Student: How does a minibinder grip a site that mixes flexible, positively charged side chains with exposed loop backbone and a few hydrophobic groups? The target is HicA, the toxin of an Imperialibacter toxin-antitoxin pair.

Target: MRLLPTEHKDIMNLLKEAGLDNEILLTKKTGWVHLKHKGGVFSFHRKKVTSLESGKFIDSLEYYVGMPRKPEKVENWLEVAEQLKAWLEK

Starting binder: SEQRLNEASVEADVRLDELYQLIDENQAKAKKGKKAKGSLKTLNELHALAKKMQKAMNGMSEKELKALIKIQEGLIAALQ

The predicted pose of the binder on its target:
Amino acid sequence: MRLLPTEHKDIMNLLKEAGLDNEILLTKKTGWVHLKHKGGVFSFHRKKVTSLESGKFIDSLEYYVGMPRKPEKVENWLEVAEQLKAWLEK
Amino acid sequence: SEQRLNEASVEADVRLDELYQLIDENQAKAKKGKKAKGSLKTLNELHALAKKMQKAMNGMSEKELKALIKIQEGLIAALQ
Repeated sequence: MRLLPTEHKDIMNLLKEAGLDNEILLTKKTGWVHLKHKGGVFSFHRKKVTSLESGKFIDSLEYYVGMPRKPEKVENWLEVAEQLKAWLEK
Repeated sequence: SEQRLNEASVEADVRLDELYQLIDENQAKAKKGKKAKGSLKTLNELHALAKKMQKAMNGMSEKELKALIKIQEGLIAALQ
């Protein structure tokens, strides 16, 4: 998985605002992002979902936060970014 | 502890990702008639197993995740 430009920009801005330069671990096939901070991990997952709309296949994105063993779906990228910000401020 | 459970969950995801990459690489070699680690039939079965591993991680304990990681490491070693 590669970060989308918007995701990358938002994550970098949030890390900079927190005064951090944490390493971002990306998984290419399973599609997870893992961020380590203060002995904990913030993780999110992006999944491409294909649906059929008016006889055409349409691709969309689903986002999940939490751990790979217990991912929880969120509405969109903004929800991920908001949860990351809250996690960094702890 | 919750920290060890989370670390095991992340490690299992990383190992599963490595496993998928190796399966895809060997499938590509086999389809091109190149020397691969395993037959195409075996590699297809391993891909199905990796998908089952991914689904099975939901709700696993730390002990179960550590056992899964050991299996993943063995498969990874076999495919390198």

Tutor: It starts by laying its first helix across the target's strands and two loops, K28–T30 and M67–P71. All structures and outcomes here are computed predictions, not measurements. Each variant modifies the baseline, the best design so far.

Student: What does L5D/N6S/L16K do in that helix?

Tutor: Predicted affinity decreases sharply. Binder L5, N6 and L16 originally rest against target R69, M67 and T30, respectively. The variant has no reliable placement, so the responsible substitution is unclear.

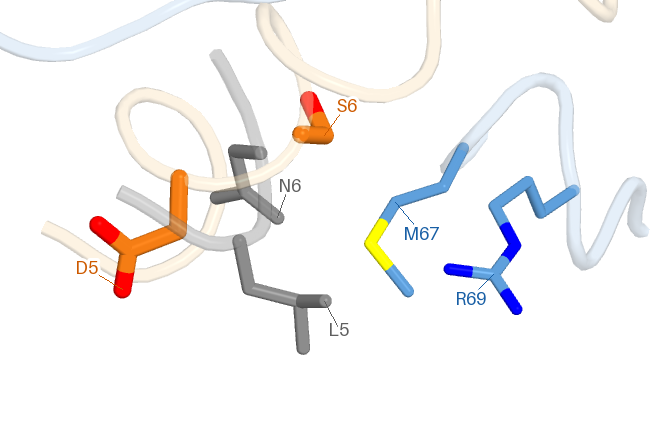
L5D and N6S near target M67 and R69, with old side chains gray, new ones orange and target residues blue. The close-ups each come from a single predicted structure, whose polar contacts are dashed; only those that persist from model to model count as bonds in the text.

Student: And L5V/S9V/D13Q?

Tutor: It badly underperforms in silico, with no dependable pose. In the baseline, binder S9 hydrogen-bonds to target R69's backbone, and binder D13 to target T30 and H34. Valine lacks a hydroxyl and glutamine is longer and neutral, so either could disturb the fit.

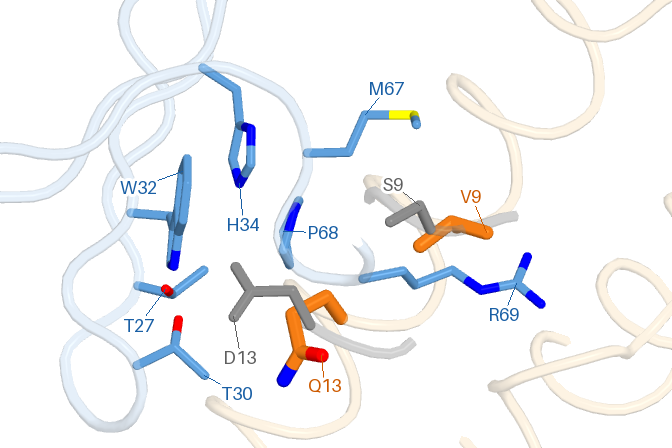
D13Q and S9V beside target T30, H34 and R69.

Student: What about L5A/N58M?

Tutor: The modelled interaction gets stronger, making this the baseline. Alanine still touches target R69. In the binder's loop, N58 only grazes target R69 and K70, whereas methionine lies against P71, a plausible hydrophobic match. Binder E2 also gains a salt bridge to R69, so the credit is uncertain.

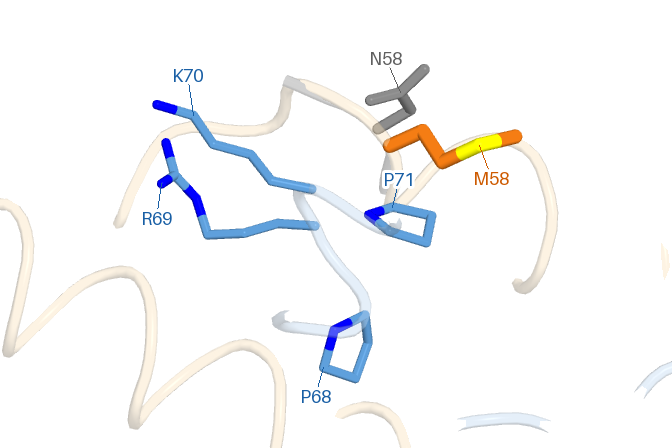
N58M beside target P68, R69, K70 and P71.

Student: How does L16Y/D17W/G59D fare?

Tutor: Predicted affinity drops steeply, and the placement becomes uncertain. Binder D17 normally hydrogen-bonds to the backbone of target K28, K29 and T30, which tryptophan probably cannot reproduce. Replacing the binder's loop residue G59 might also disturb its backbone bond with target R69.

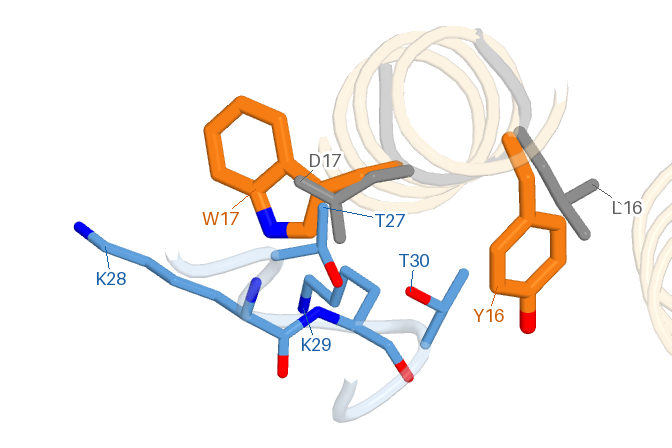
D17W and L16Y laid onto the earlier design's pose, near target T27–T30.

Student: What happens with A5E/S9Y/V14N?

Tutor: Predicted affinity is essentially unchanged, so the baseline stays. Glutamate adds a salt bridge to target R69, tyrosine reaches target M67, and asparagine trades contact with target L25 for a hydrogen bond to K28. Binder E2 and N6 lose their bonds to R69, perhaps cancelling those gains.

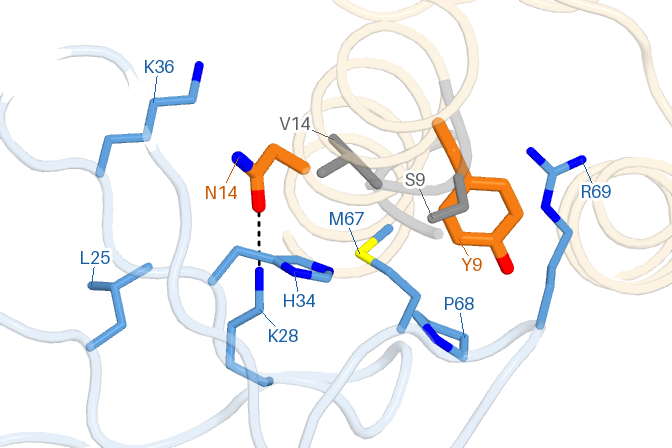
S9Y and V14N near target L25, K28 and M67–R69.

Student: And N6Y/S9V/D17E?

Tutor: The modelled interaction gets much weaker, leaving no trustworthy pose. Binder N6 and S9 meet the target's R69 loop, while binder D17 holds the other loop. Altering both attachments together may be too disruptive.

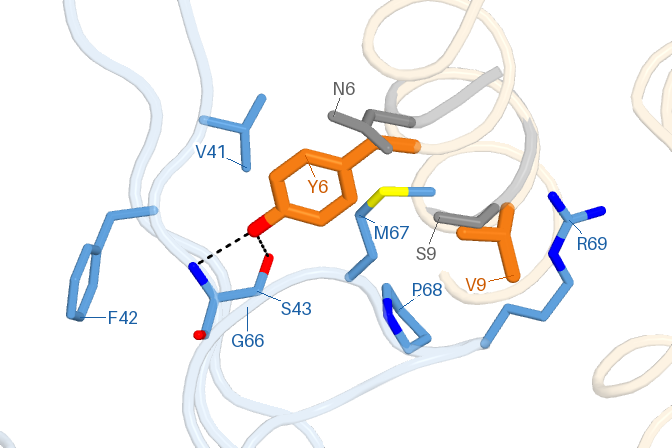
N6Y and S9V near target V41, S43 and M67–R69.

Student: What about L16V/D17E?

Tutor: It underperforms in silico. Valine still touches target T30, and glutamate keeps the backbone bonds to target K28–T30, so the contacts don't explain the decline.

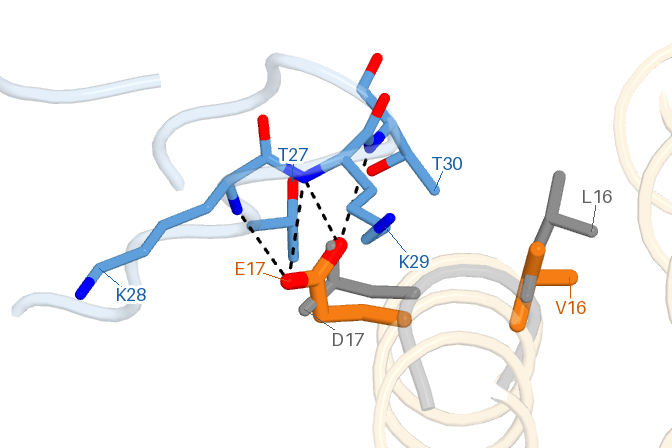
D17E and L16V beside target T27–T30.

Student: What comes of A5G/N6D/L75I?

Tutor: Predicted affinity increases, and all three carry forward. Binder D6 stays against target M67 and replaces a hydrogen bond to R69 with a salt bridge. Glycine hardly reaches R69, and position 75, in the binder's third helix, has no lasting target contact either way. Charge pairing is the likeliest explanation, though it isn't isolated.

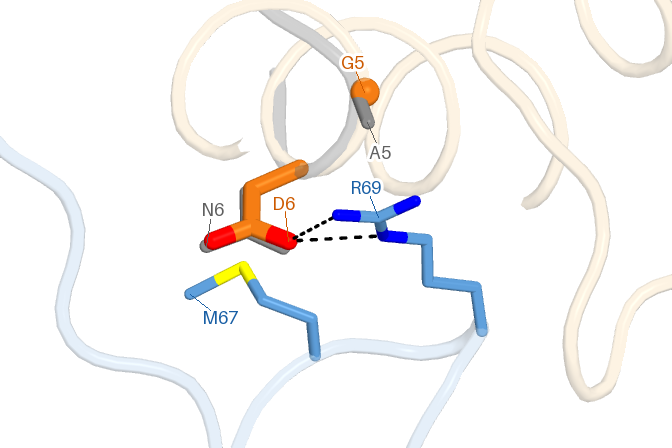
N6D and A5G beside target M67 and R69.

Student: And G5A/Y20A/M58N?

Tutor: This outperforms the baseline in silico and replaces it. Binder A5 regains contact with target R69, while N58 mostly lets go of target P71. Binder A20 keeps target K29 but leaves T30, whose backbone now bonds to Q54 of the binder's second helix. Removing the ring may make room, but the individual effects can't be separated.

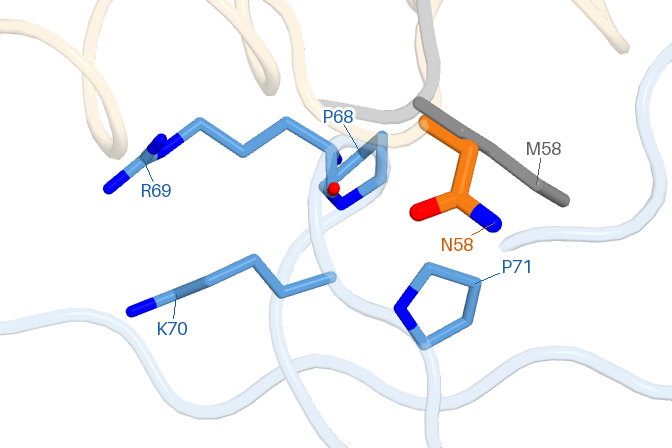
M58N beside target P68–P71.

Student: How about A5L/D13N?

Tutor: Predicted affinity decreases greatly, and no convincing pose emerges. The starting binder accommodates L5, so suspicion falls on D13N. Aspartate there bonds to target T27, T30 and H34; asparagine removes the charge and swaps an acceptor oxygen for a donor group, probably upsetting that network.

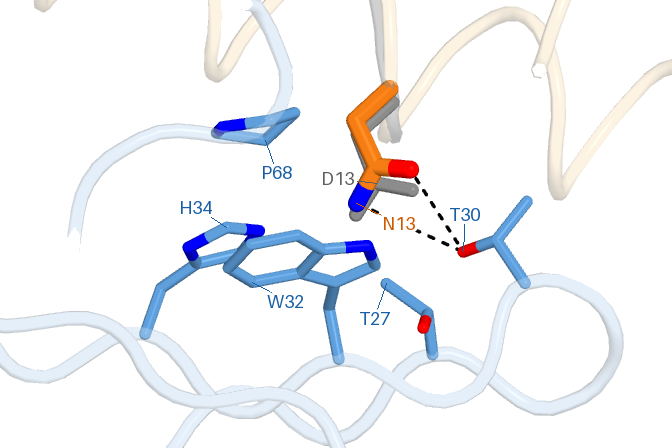
D13N among target T27, T30, W32, H34 and P68.

Student: What does D17S/G59W do?

Tutor: It underperforms heavily in silico and cannot be placed reliably. Serine is probably too short to span target K28–T30 as aspartate does, although losing the glycine that bonds to target R69 could also matter.

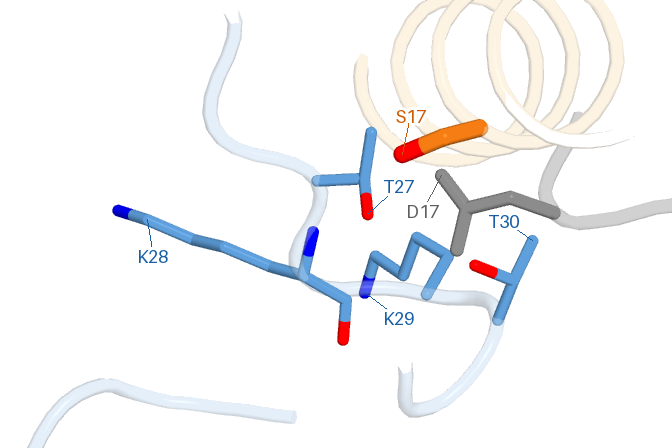
D17S beside target T27–T30.

Student: And A20S/N58W/L65F?

Tutor: The modelled interaction gets far weaker. Serine retains contact with target K29, tryptophan gains a firmer contact with target P71, and phenylalanine, in the third helix, meets target R69 as leucine does. These contacts offer no clear cause.

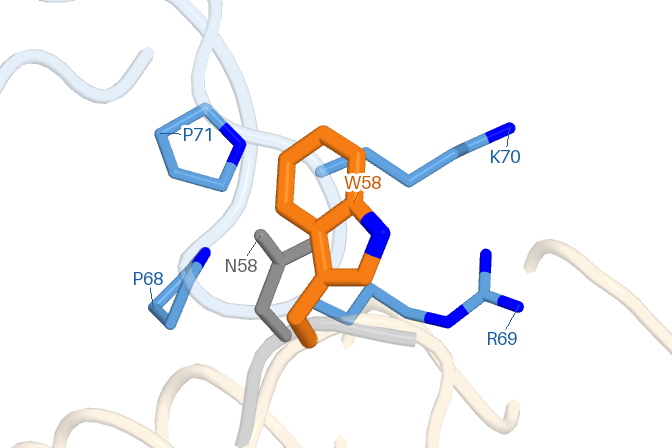
N58W beside target P68–P71.

Student: What about V10Y/V14Q/Q21D, along the first helix?

Tutor: Predicted affinity falls substantially. Tyrosine extends from target H34 to V41, glutamine only brushes target K28, and aspartate forms a salt bridge with target K29. However, binder D13 loses its bond to target T27, and binder D17 its contact there, suggesting a shifted helix.

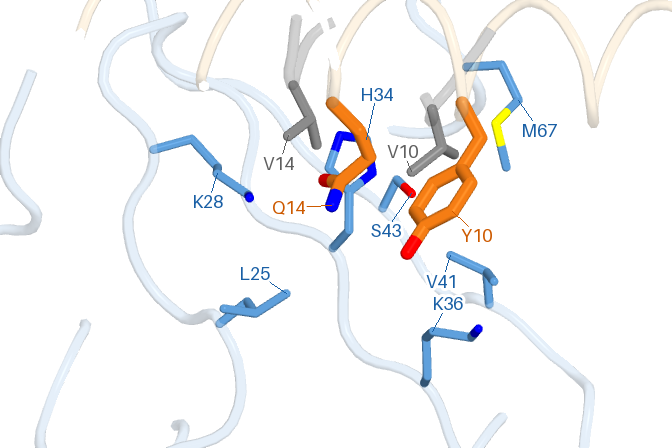
V10Y and V14Q near target L25, K28, H34 and V41.

Student: How does V10L/D24W compare?

Tutor: In silico, it underperforms by a wide margin. Leucine adds target V41 and M67 to its H34 contact, while tryptophan stays against target K29 but forfeits aspartate's salt bridge. Lost charge pairing or crowding at binder position 10 could be responsible.

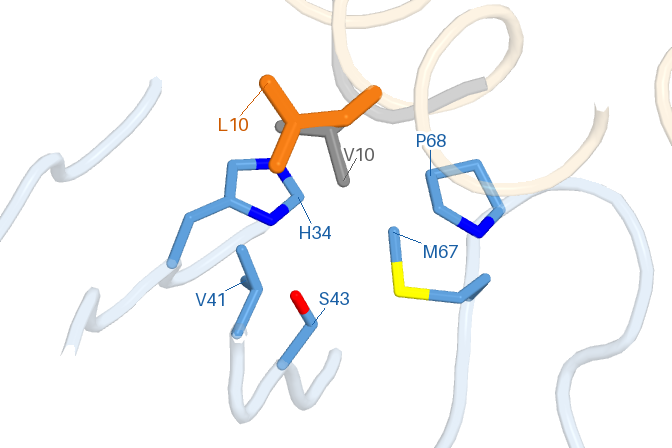
V10L near target H34, V41 and M67.

Student: And E2Y/M60Q?

Tutor: The modelled interaction weakens markedly. Binder Q60 gains a hydrogen bond from its backbone to target R69, but tyrosine gives up glutamate's salt bridge to that arginine, and binder D13 loses its bond to target T27. Those losses may outweigh the gain.

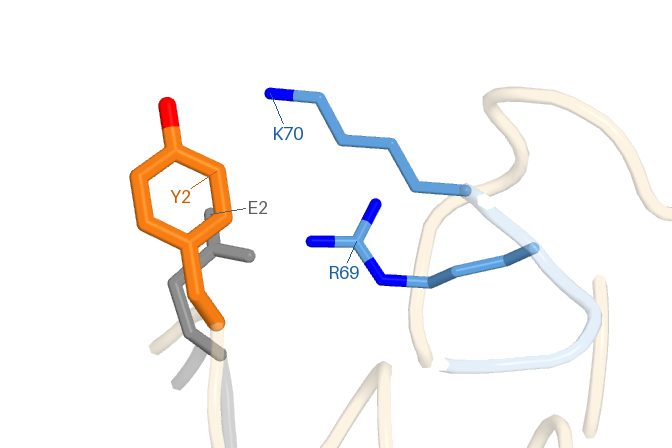
E2Y near target R69 and K70.

Student: What about E2Y/G59W/M60Y?

Tutor: There is a large decrease in predicted affinity. Neither tyrosine holds a steady contact, and tryptophan leans on target K70 in place of glycine's backbone bond to R69. With binder E2's salt bridge and L65's contact also gone, that arginine seems poorly held.

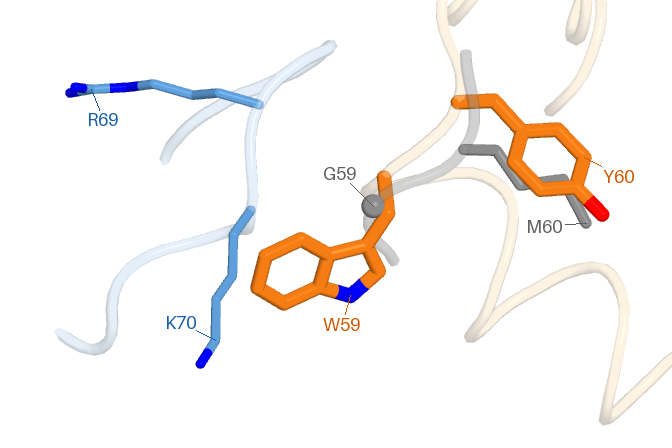
G59W and M60Y near target R69 and K70.

Student: Which design is best overall?

Tutor: The one carrying L5A/N6D/Y20A/L75I relative to the start, which it far outperforms in silico, with a confidently predicted interface.

Final binder: SEQRADEASVEADVRLDELAQLIDENQAKAKKGKKAKGSLKTLNELHALAKKMQKAMNGMSEKELKALIKIQEGIIAALQ

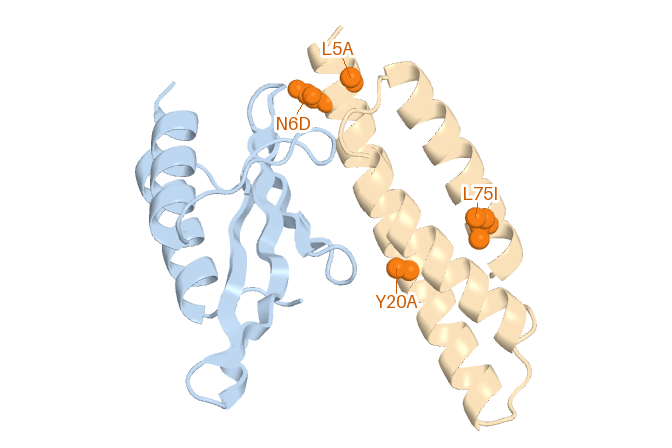
The final complex, with the target pale blue, the binder pale orange and side chains that differ from the start as orange spheres.

Student: So what does this target want?

Tutor: The predictions favor short carboxylates at binder positions 13 and 17, one bonding to target T27, T30 and H34, the other to the K28–T30 backbone. They also favor acidic partners for the basic side chains: binder E2 and D6 for target R69, and binder D24 for target K29.

Around these, they favor compact binder residues: A5 against target R69, V10 against H34, A20 against K29, and G59 for the backbone bond to R69. They argue against neutralizing the acids or enlarging positions 10 and 59, even when bulk adds contacts. Because substitutions always come in groups here, each single-position preference remains an inference.